Swapping residues in a nanobody against a pentapeptide repeat protein

The target was a pentapeptide repeat-containing protein from Eubacteriales, possibly a single domain of it: MNQEEFEKKLLEGVKDFRKCNFKRMEIIEKDLSGCNFEQASFEFCKFESLNLRELCMRGANLYCCNLSRLKVNGGDWRGVRIADSRMSEKRENRWTDFPRPLDFESQIQKCDFKNVNIQMCNIHSHIMNCVFQNVDFEHSDLRRSHFWQVMIKNSKMQRVNLQEMSFTGTITNSLLRESDFRASLIQNSYINKCDMLGGRYRNALIRNVKMERDAIDRSFELAIKENIRYQNVENKGAILREL

The starting nanobody, numbered sequentially along its chain, was: QVQLQESGGGLVAAGGSLRLSCAASGNTDRINVMGWYRQAPGKERELVASIPLSGLTNYADSVKGRFTISRDNAKNTVYLAMASLKPEDTAVYYCAALLFSSGDYDPSNPASYNYWGQGTQVTVSS

The predicted pose of the binder on its target:
């Protein structure tokens, strides 16, 4: 489907775009609320300045897409795949200076996601200056994603694969139980009122982080810790050592 | 909607100390960075110090070692402890808040801040 065909169908009130293929599309300031993109494919597409209610993205594929200034409220995004050509590359740039994505890399920026089901997704993207509120990530694979200045709040993140990801920002009032943080980097962050029990932390690096009113257990001992401030943390037996 | 209320300014002799406070109220749950800017007569507003929720502070070179920014995340309140004050520190000091997802993220650029206080005068006499 090309740009002209898509815009025409939107004007005609078409809502069913299941299994459609979109390539190099620019979807800017359009009303996509109620559209069904189940199993649709998007390659090198730009989504900009959209207010989206109850969008169905179940099983959709987004390859090298740019999502910018989206306000998403509700909807079913279960099984979505977000990827780019660099998902297998080293994460050399997770340290002190977060690199800006190239035009052909997947990125999500300045977006607000609220009340969205993102269970069982495969999301490998640069995620920058976003808010996720009351979002269900359970069982999702977020490996090697880069989160920069992200707020995650009131969200379900149990049993999420976060291996080799990098994170700066804040996570508040969220369930992180049994998630996999192996070889991840969390830095310059505020973690508050989070359940972090039963996770995996081998080779995880957590540095310059304030933790307040979180729950941790012995699984957290394996994380490498640099300059962490703990306040009112419910510690179920972890021995906390810094390097 | 966020409201910022500064306090603690005043007149102080060179070498003296002051402590500024700024309390945020309203819809504060998306505040990421709080900061202090200052503007001397005839000059542009400049960063003094900023502090995100993580507590990792940034300072202008001209105030490093003399000023300390701190924050109480639960109270949405930021403080600026100013020591060894010099006449060139004389300015109106503004509190500012930068929110998640509402614009470009750059804590050192005043255009990135979404809310500003009305300012408090600090005067350092020689």
């Amino acid at each position: 489907m090309n740009q002209e065909e898509f815009e025409k169908k939107l004007l005609e009130g078409v809502k069913d775009f299941r299994k459609c293929n979109f390539k190099r599309m620019e979807i800017i300031e359009k009303d996509l609320s109620g559209c069904n993109f189940e199993q649709a494919s998007f390659e090198f597409c730009k989504f900009e300045s959209l207010n989206l209610r109850e969008l169905c993205m179940r099983g959709a594929n987004l390859y090298c897409c740019n999502l910018s200034r989206l306000k998403v409220n509700g909807g079913d995004w279960r099984g979505v795949r977000i990827a780019d050509s660099r998902m297998s590359e080293k994460r050399e740039n997770r340290w002190t200076d977060f690199p800006r994505p190239l035009d052909f890399e997947s990125q999500i920026q300045k977006c607000d996601f609220k009340n969205v089901n993102i269970q069982m997704c495969n999301i490998h993207s640069h995620i920058m200056n976003c808010v996720f509120q009351n979002v269900d990530f359970e069982h999702s694979d977020l490996r090697r994603s880069h989160f920069w200045q992200v707020m995650i709040k009131n969200s379900k993140m149990q049993r999420v694969n976060l291996q080799e990801m990098s994170f700066t920002g804040t996570i508040t009032n969220s369930l992180l139980r049994e998630s996999d943080f192996r070889a991840s980097l969390i830095q310059n962050s505020y973690i508050n009122k989070c359940d972090m029990l039963g996770g995996r932390y081998r080779n995880a690096l957590i540095r310059n982080v304030k933790m307040e009113r979180d729950a941790i257990d012995r699984s957290f001992e394996l994380a490498i810790k640099e300059n962490i401030r703990y306040q009112n943390v419910e510690n179920k037996g972890a021995i906390l050592r810094e390097l | 909607q966020v409201q910022l209320q500064e306090s603690g300014g005043g007149l102080v002799a060179a070498g003296g100390s002051l402590r500024l406070s700024c309390a945020a109220s309203g819809n504060t749950d998306r505040i990421n960075v709080m900061g202090w800017y200052r503007q001397a007569p005839g000059k542009e507003r400049e960063l003094v110090a900023s502090i995100p929720l993580s507590g990792l502070t940034n300072y202008a070179d001209s105030v490093k070692g003399r000023f300390t920014i701190s924050r109480d995340n639960a109270k949405n309140t930021v403080y600026l402890a100013m020591a060894s004050l010099k006449p060139e520190d004389t300015a109106v000091y503004y509190c500012a808040a930068l929110l998640f997802s509402s614009g470009d993220y750059d804590p050192s650029n005043p255009a990135s801040y979404n809310y500003w206080g009305q300012g408090t005068q600090v005067t350092v006499s020689s």

None of these nanobodies was made or assayed, and every structure and binding effect described here is a prediction.

1. D104N, in CDR3, was predicted to be helpful. The nanobody's D104 had formed a salt bridge with target K110, and N104 reached the same lysine with a hydrogen bond. An amide is cheaper to strip of water than a carboxylate, which may have offset the lost attraction, though the contacts alone did not explain the gain. This mutant became the parent, the design on which further swaps were made.

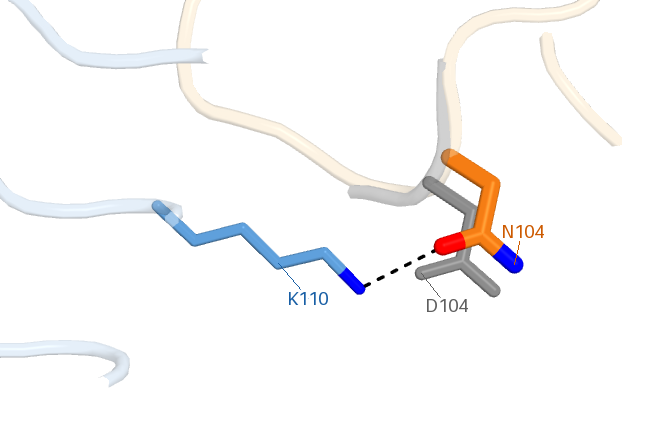
D104N beside target K110, with the old side chain in gray, the new one in orange and target residues in blue. Each close-up shows one of several predicted models, with close polar atoms joined by dashes; some don't hold up in repeat predictions, and the text doesn't count them.

2. With S54T/S102D, the modelled interface deteriorated sharply. In the parent, S54 of CDR2 had rested against target N188 and S189, while S102 of CDR3 only grazed target N129. The mutant could not be placed reliably on the target. Threonine's extra methyl group may have crowded a close fit, or the new charge may have unsettled CDR3. Both swaps were discarded.

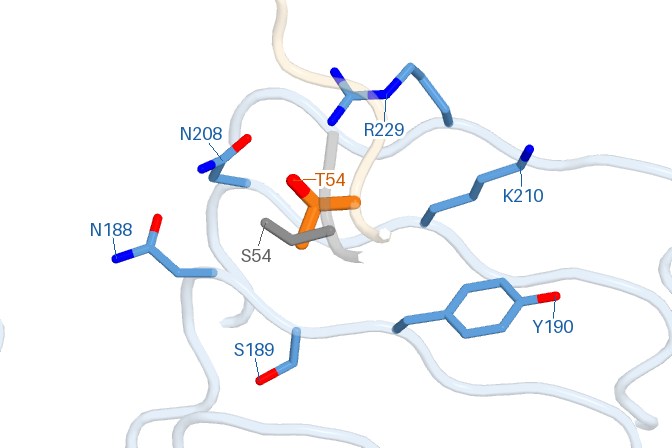
S54T near target N188, S189 and Y190.

3. L56I/S101G was predicted to boost binding. In CDR2, L56 had touched target N188 and N208, whereas I56 touched only N208. In CDR3, G101 gave up serine's packing against target C130 but kept the backbone hydrogen bond to target N129, which needs no side chain. The neighboring nanobody residue, F100, gained contact with target G169. Glycine may have let the loop settle closer, although neither swap was tried alone. The pair was carried forward as the new parent.

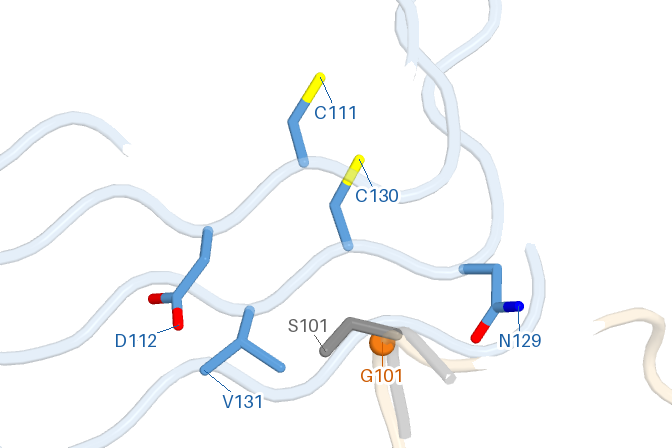
S101G near target N129, C130 and V131.

4. The CDR3 mutant G103V/Y105N was far less likely to bind, by the model. G103 had made a backbone hydrogen bond to target N129, but V103 merely brushed target K110, and the nanobody's N104 lost its bond to that lysine. Y105 had lain against target W148 and Q149, while the smaller N105 reached only Q149. Branched valine probably restricted a bend that glycine allowed, and asparagine had no ring to offer the tryptophan. The parent was kept.

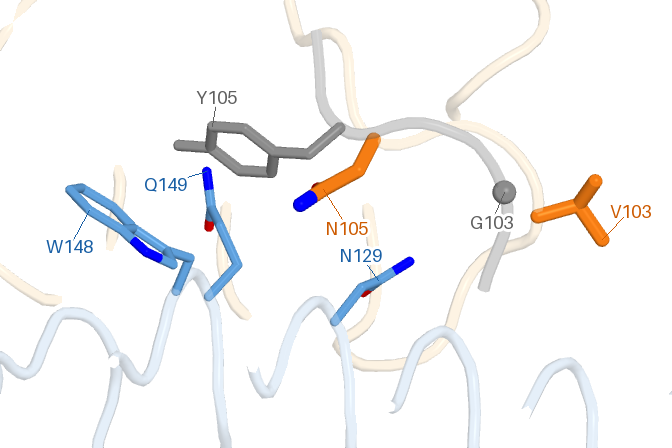
G103V/Y105N with target N129, W148 and Q149.

5. F100H/Y105R, also in CDR3, was predicted to be very harmful. F100 had spread across target Q149, V150, M151, G169 and T170. H100 added a hydrogen bond to T170 but let go of Q149 and V150. R105 packed against and hydrogen-bonded to target N129 and Q149, but no longer touched W148. The nanobody's G103 and N104 also lost their bonds to the target. The new polar contacts apparently could not repay the lost ring packing and loop bonds, and the mutant was dropped.

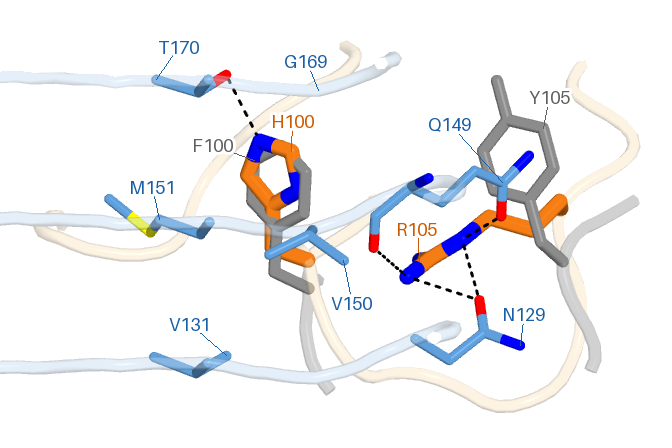
F100H/Y105R among target N129, Q149, V150, M151 and T170.

6. L53Q/F100Q was predicted to diminish binding severely. L53 in CDR2 had leaned on target T170 and Y190, and F100 had covered the adjoining patch from Q149 to T170. With glutamine at both positions, no dependable bound arrangement emerged. Flexible polar side chains were probably poor substitutes for hydrophobic ones that buried neighboring surfaces. Neither swap was retained.

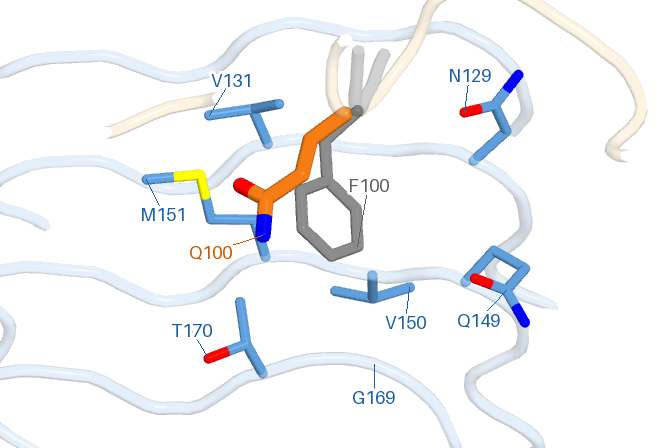
F100Q near target Q149, V150, M151 and T170, with the mutant superimposed on the parent's pose.

7. For N32K/G101N, the model made binding much less likely. N32 in CDR1 had hydrogen-bonded to target Q149, and the backbone of G101 to target N129. The mutant's position on the target was uncertain, so its contacts could not be read. Lysine may have been too long for asparagine's bond, and position 101 may have lacked room for anything larger than serine. The parent stayed.

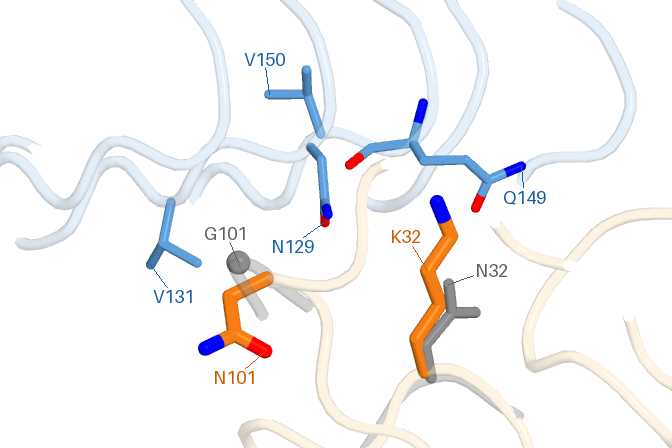
N32K/G101N near target N129 and Q149, overlaid on the parent's pose.

8. The modelled interface deteriorated with L53V/N104V. Leucine at nanobody position 53 had spanned target T170 and Y190, but the shorter valine reached only Y190. At position 104, valine could not reproduce asparagine's hydrogen bond to target K110 and made no lasting contact. Either loss could have contributed, and the swaps were set aside.

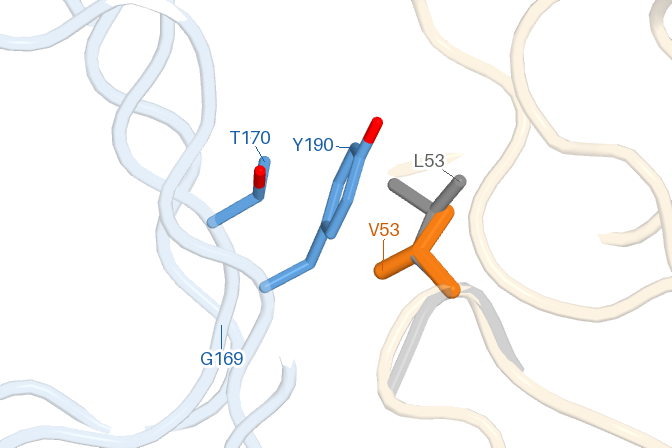
L53V beside target G169, T170 and Y190.

9. D29Y/G55A was predicted to be highly harmful. D29 in CDR1 had formed a salt bridge with target K153, while G55 in CDR2 had only skimmed target R229. The model found no convincing placement for the mutant. Tyrosine removed the charge that complemented the lysine, and alanine may have strained the CDR2 turn, so the blame could not be assigned. The parent was unchanged.

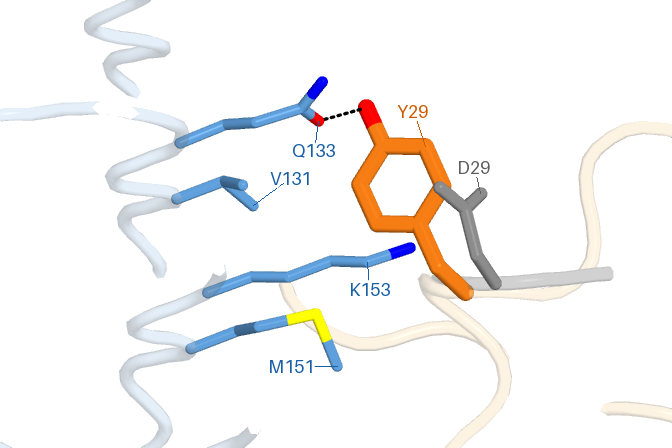
D29Y near target Q133, M151 and K153.

10. N32E/L53F left the nanobody far less likely to bind, by the model. N32 had hydrogen-bonded to target Q149 and L53 had fitted against target T170 and Y190, but the mutant had no well-defined binding position. Glutamate brought length and charge to a neutral contact. Phenylalanine kept position 53 hydrophobic, yet its rigid ring may not have fitted leucine's space. Both were rejected.

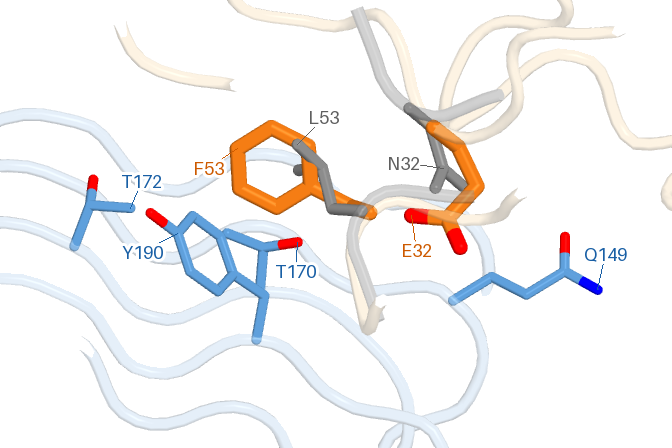
N32E/L53F with target Q149, T170 and Y190.

11. A large drop in binding was predicted for D29N/S54D. The first swap removed the charge behind the salt bridge to target K153. The second put a carboxylate where serine had nestled against target N188 and S189 and made a backbone hydrogen bond to R229. No trustworthy complex resulted. An amide had served at nanobody position 104, but position 29 may have needed the full charge, or position 54 a smaller, neutral residue. The parent was retained.

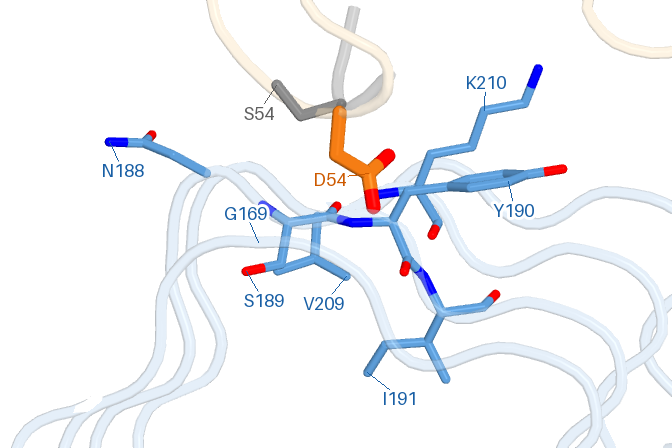
S54D near target N188, S189, Y190 and K210, with the mutant placed in the parent's pose.

12. F100M, on its own, was predicted to diminish binding greatly. Methionine still touched target Q149, V150, M151 and G169, but missed T170. The losses extended to every CDR: N32 lost its hydrogen bond to target Q149, S54 its packing on target N188, and G103 its backbone bond to target N129. This suggested that hydrophobicity alone was insufficient, and that the rigid ring helped seat the whole nanobody. The swap was not kept.

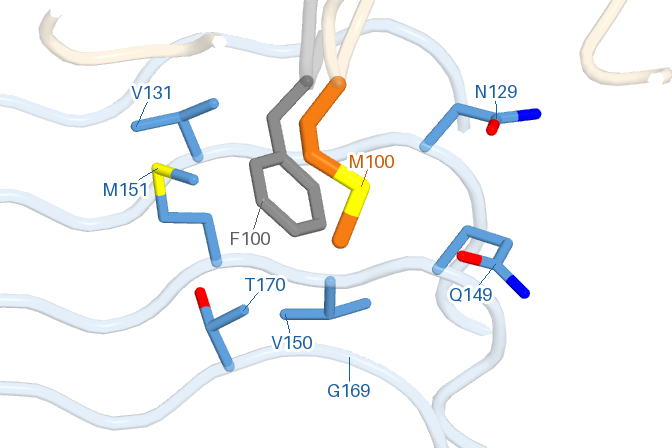
F100M among target Q149, V150, M151, G169 and T170.

13. With F100Y/Y105H, the modelled interface improved. Y100 preserved phenylalanine's packing on target Q149, V150, M151, G169 and T170, and added hydrogen bonding to both the backbone and the side chain of T170. H105 lay against target W148 and Q149, as tyrosine had. The nanobody's N104 lost its bond to target K110, which was evidently dispensable here. Adding a hydroxyl while keeping the ring was a plausible source of the gain, though the swaps were not separated. This mutant became the parent.

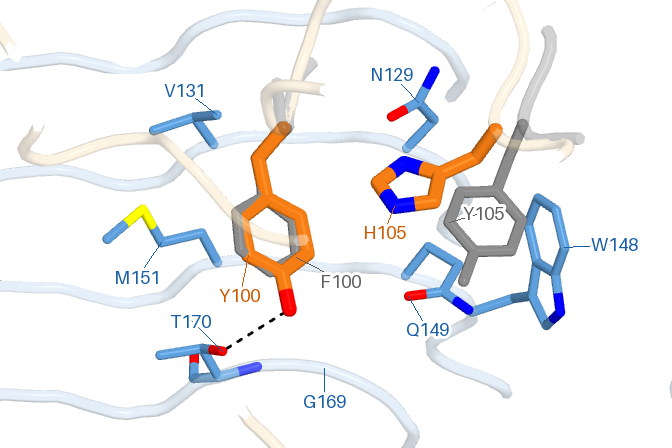
F100Y/Y105H with target W148, Q149, M151 and T170.

14. Y100V/G103Q was predicted to be strongly harmful. Valine had neither the reach of Y100 across the target's Q149 to T170 patch nor its hydroxyl. Glutamine replaced the glycine whose backbone had bonded to target N129, possibly changing the loop's shape. The model could not settle on a complex, and the parent stood.

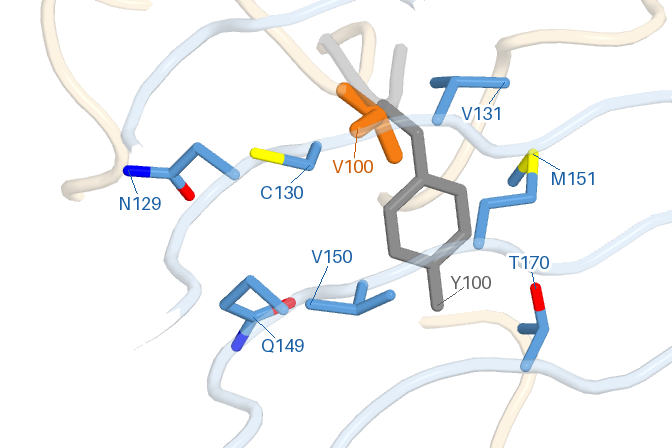
Y100V near target Q149, V150, M151 and T170.

15. The single swap G101L made binding far less likely, by the model. G101 had held target N129 through its backbone, a bond leucine could make in principle, yet the mutant could not be positioned with any certainty. Serine and glycine had both been accommodated here, so the likeliest explanation was too little room for a bulky side chain. Glycine was kept.

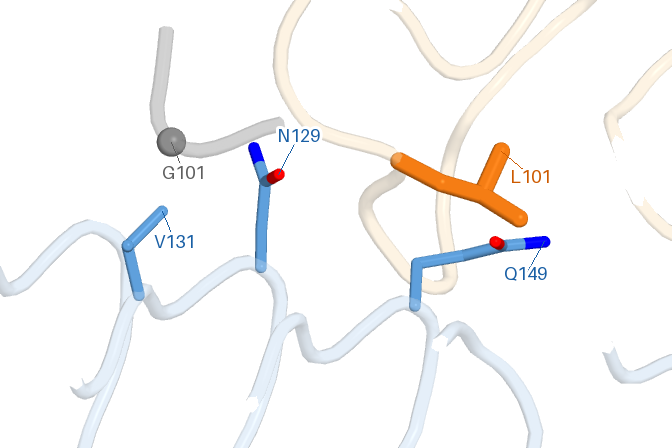
G101L near target N129, V131 and Q149, superimposed on the parent's pose.

16. I56T/Y100A was predicted to diminish binding drastically. Threonine put a polar group where I56 had packed on target N208, and alanine removed the ring and hydroxyl with which Y100 had engaged target T170 and its surroundings. No credible bound structure was obtained. Given the result for F100M, losing the ring may have been enough, leaving the effect of I56T unknown. Neither swap went forward.

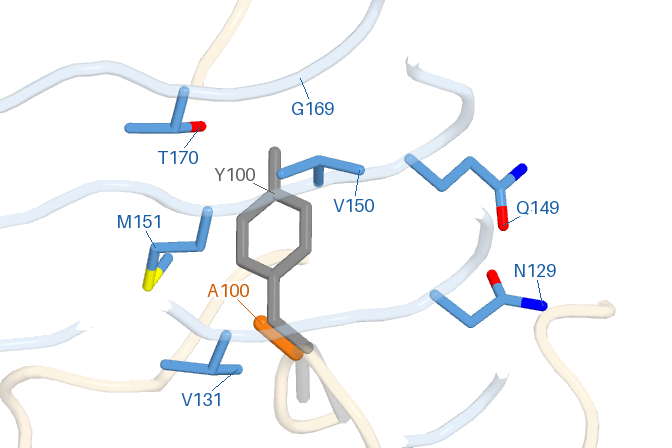
Y100A near target Q149, M151, G169 and T170.

17. The modelled interface deteriorated badly with L53P/Y100L. P53 kept contact with target Y190 but lost T170. L100 touched only target Q149 and M151, giving up V150, G169 and all packing and hydrogen bonding with T170. The nanobody's R30 also slipped off target M151. Both new side chains seemed too short to reach T170, and the parent was kept.

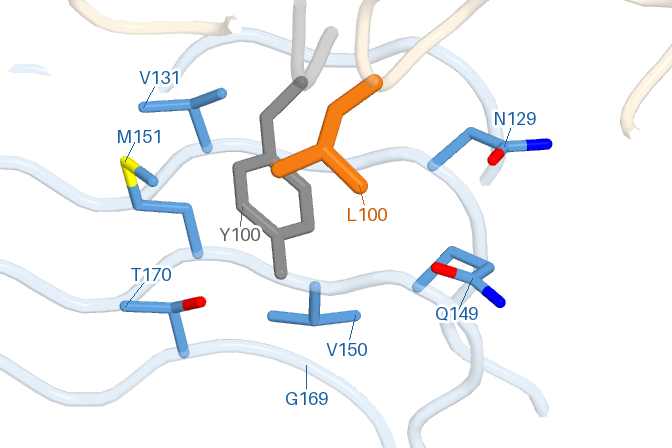
Y100L among target Q149, V150, M151 and T170.

The best design was mutant 13, which carried L56I/F100Y/S101G/D104N/Y105H. It had a confidently modelled interface and was predicted to be far more likely to bind than the starting nanobody. Its sequence was: QVQLQESGGGLVAAGGSLRLSCAASGNTDRINVMGWYRQAPGKERELVASIPLSGITNYADSVKGRFTISRDNAKNTVYLAMASLKPEDTAVYYCAALLYGSGNHDPSNPASYNYWGQGTQVTVSS

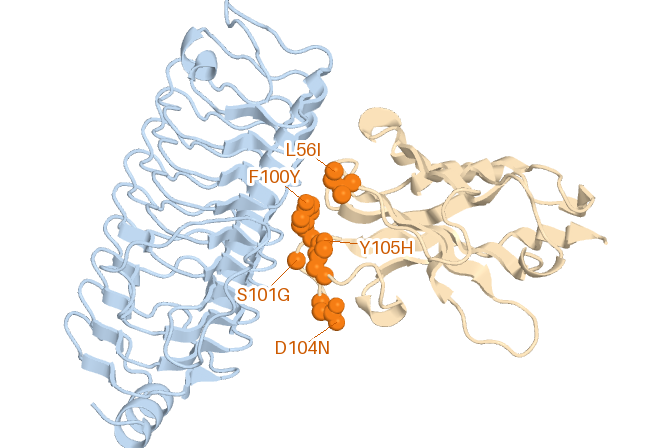
The final complex, with the target in pale blue, the nanobody in pale orange and the side chains that differ from the start as orange spheres.

For this target, the predictions favored a six-membered aromatic ring at nanobody position 100, lying across target Q149, V150, M151, G169 and T170. The best design used tyrosine, which also hydrogen-bonded to T170. Elsewhere in CDR3, they favored glycine at 101 and 103, whose backbones bonded to target N129, and a ring such as histidine or tyrosine at 105 against target W148. Neutral asparagine was preferred to aspartate at 104, even though its bond to target K110 did not last.

Around that core, the favored designs kept L53 against target T170 and Y190, a small S54 against target N188 and S189, and I56 against target N208, with framework N73 also touching Y190. In CDR1, D29 paired with target K153, and R30 paired with target D112 and packed on V131 and M151, despite the nearby positive charge of target K114. These preferences were less certain, since they came from combined swaps or from residues that were never changed.

The clearest things to avoid were losing the ring at position 100 and adding bulk at 101. Mutants that replaced G103, put a charge at 32 or removed the charge at 29 also fared poorly, always alongside another swap. New hydrogen bonds accompanied a predicted gain when the existing ring packing was preserved, but did not rescue a mutant that gave it up.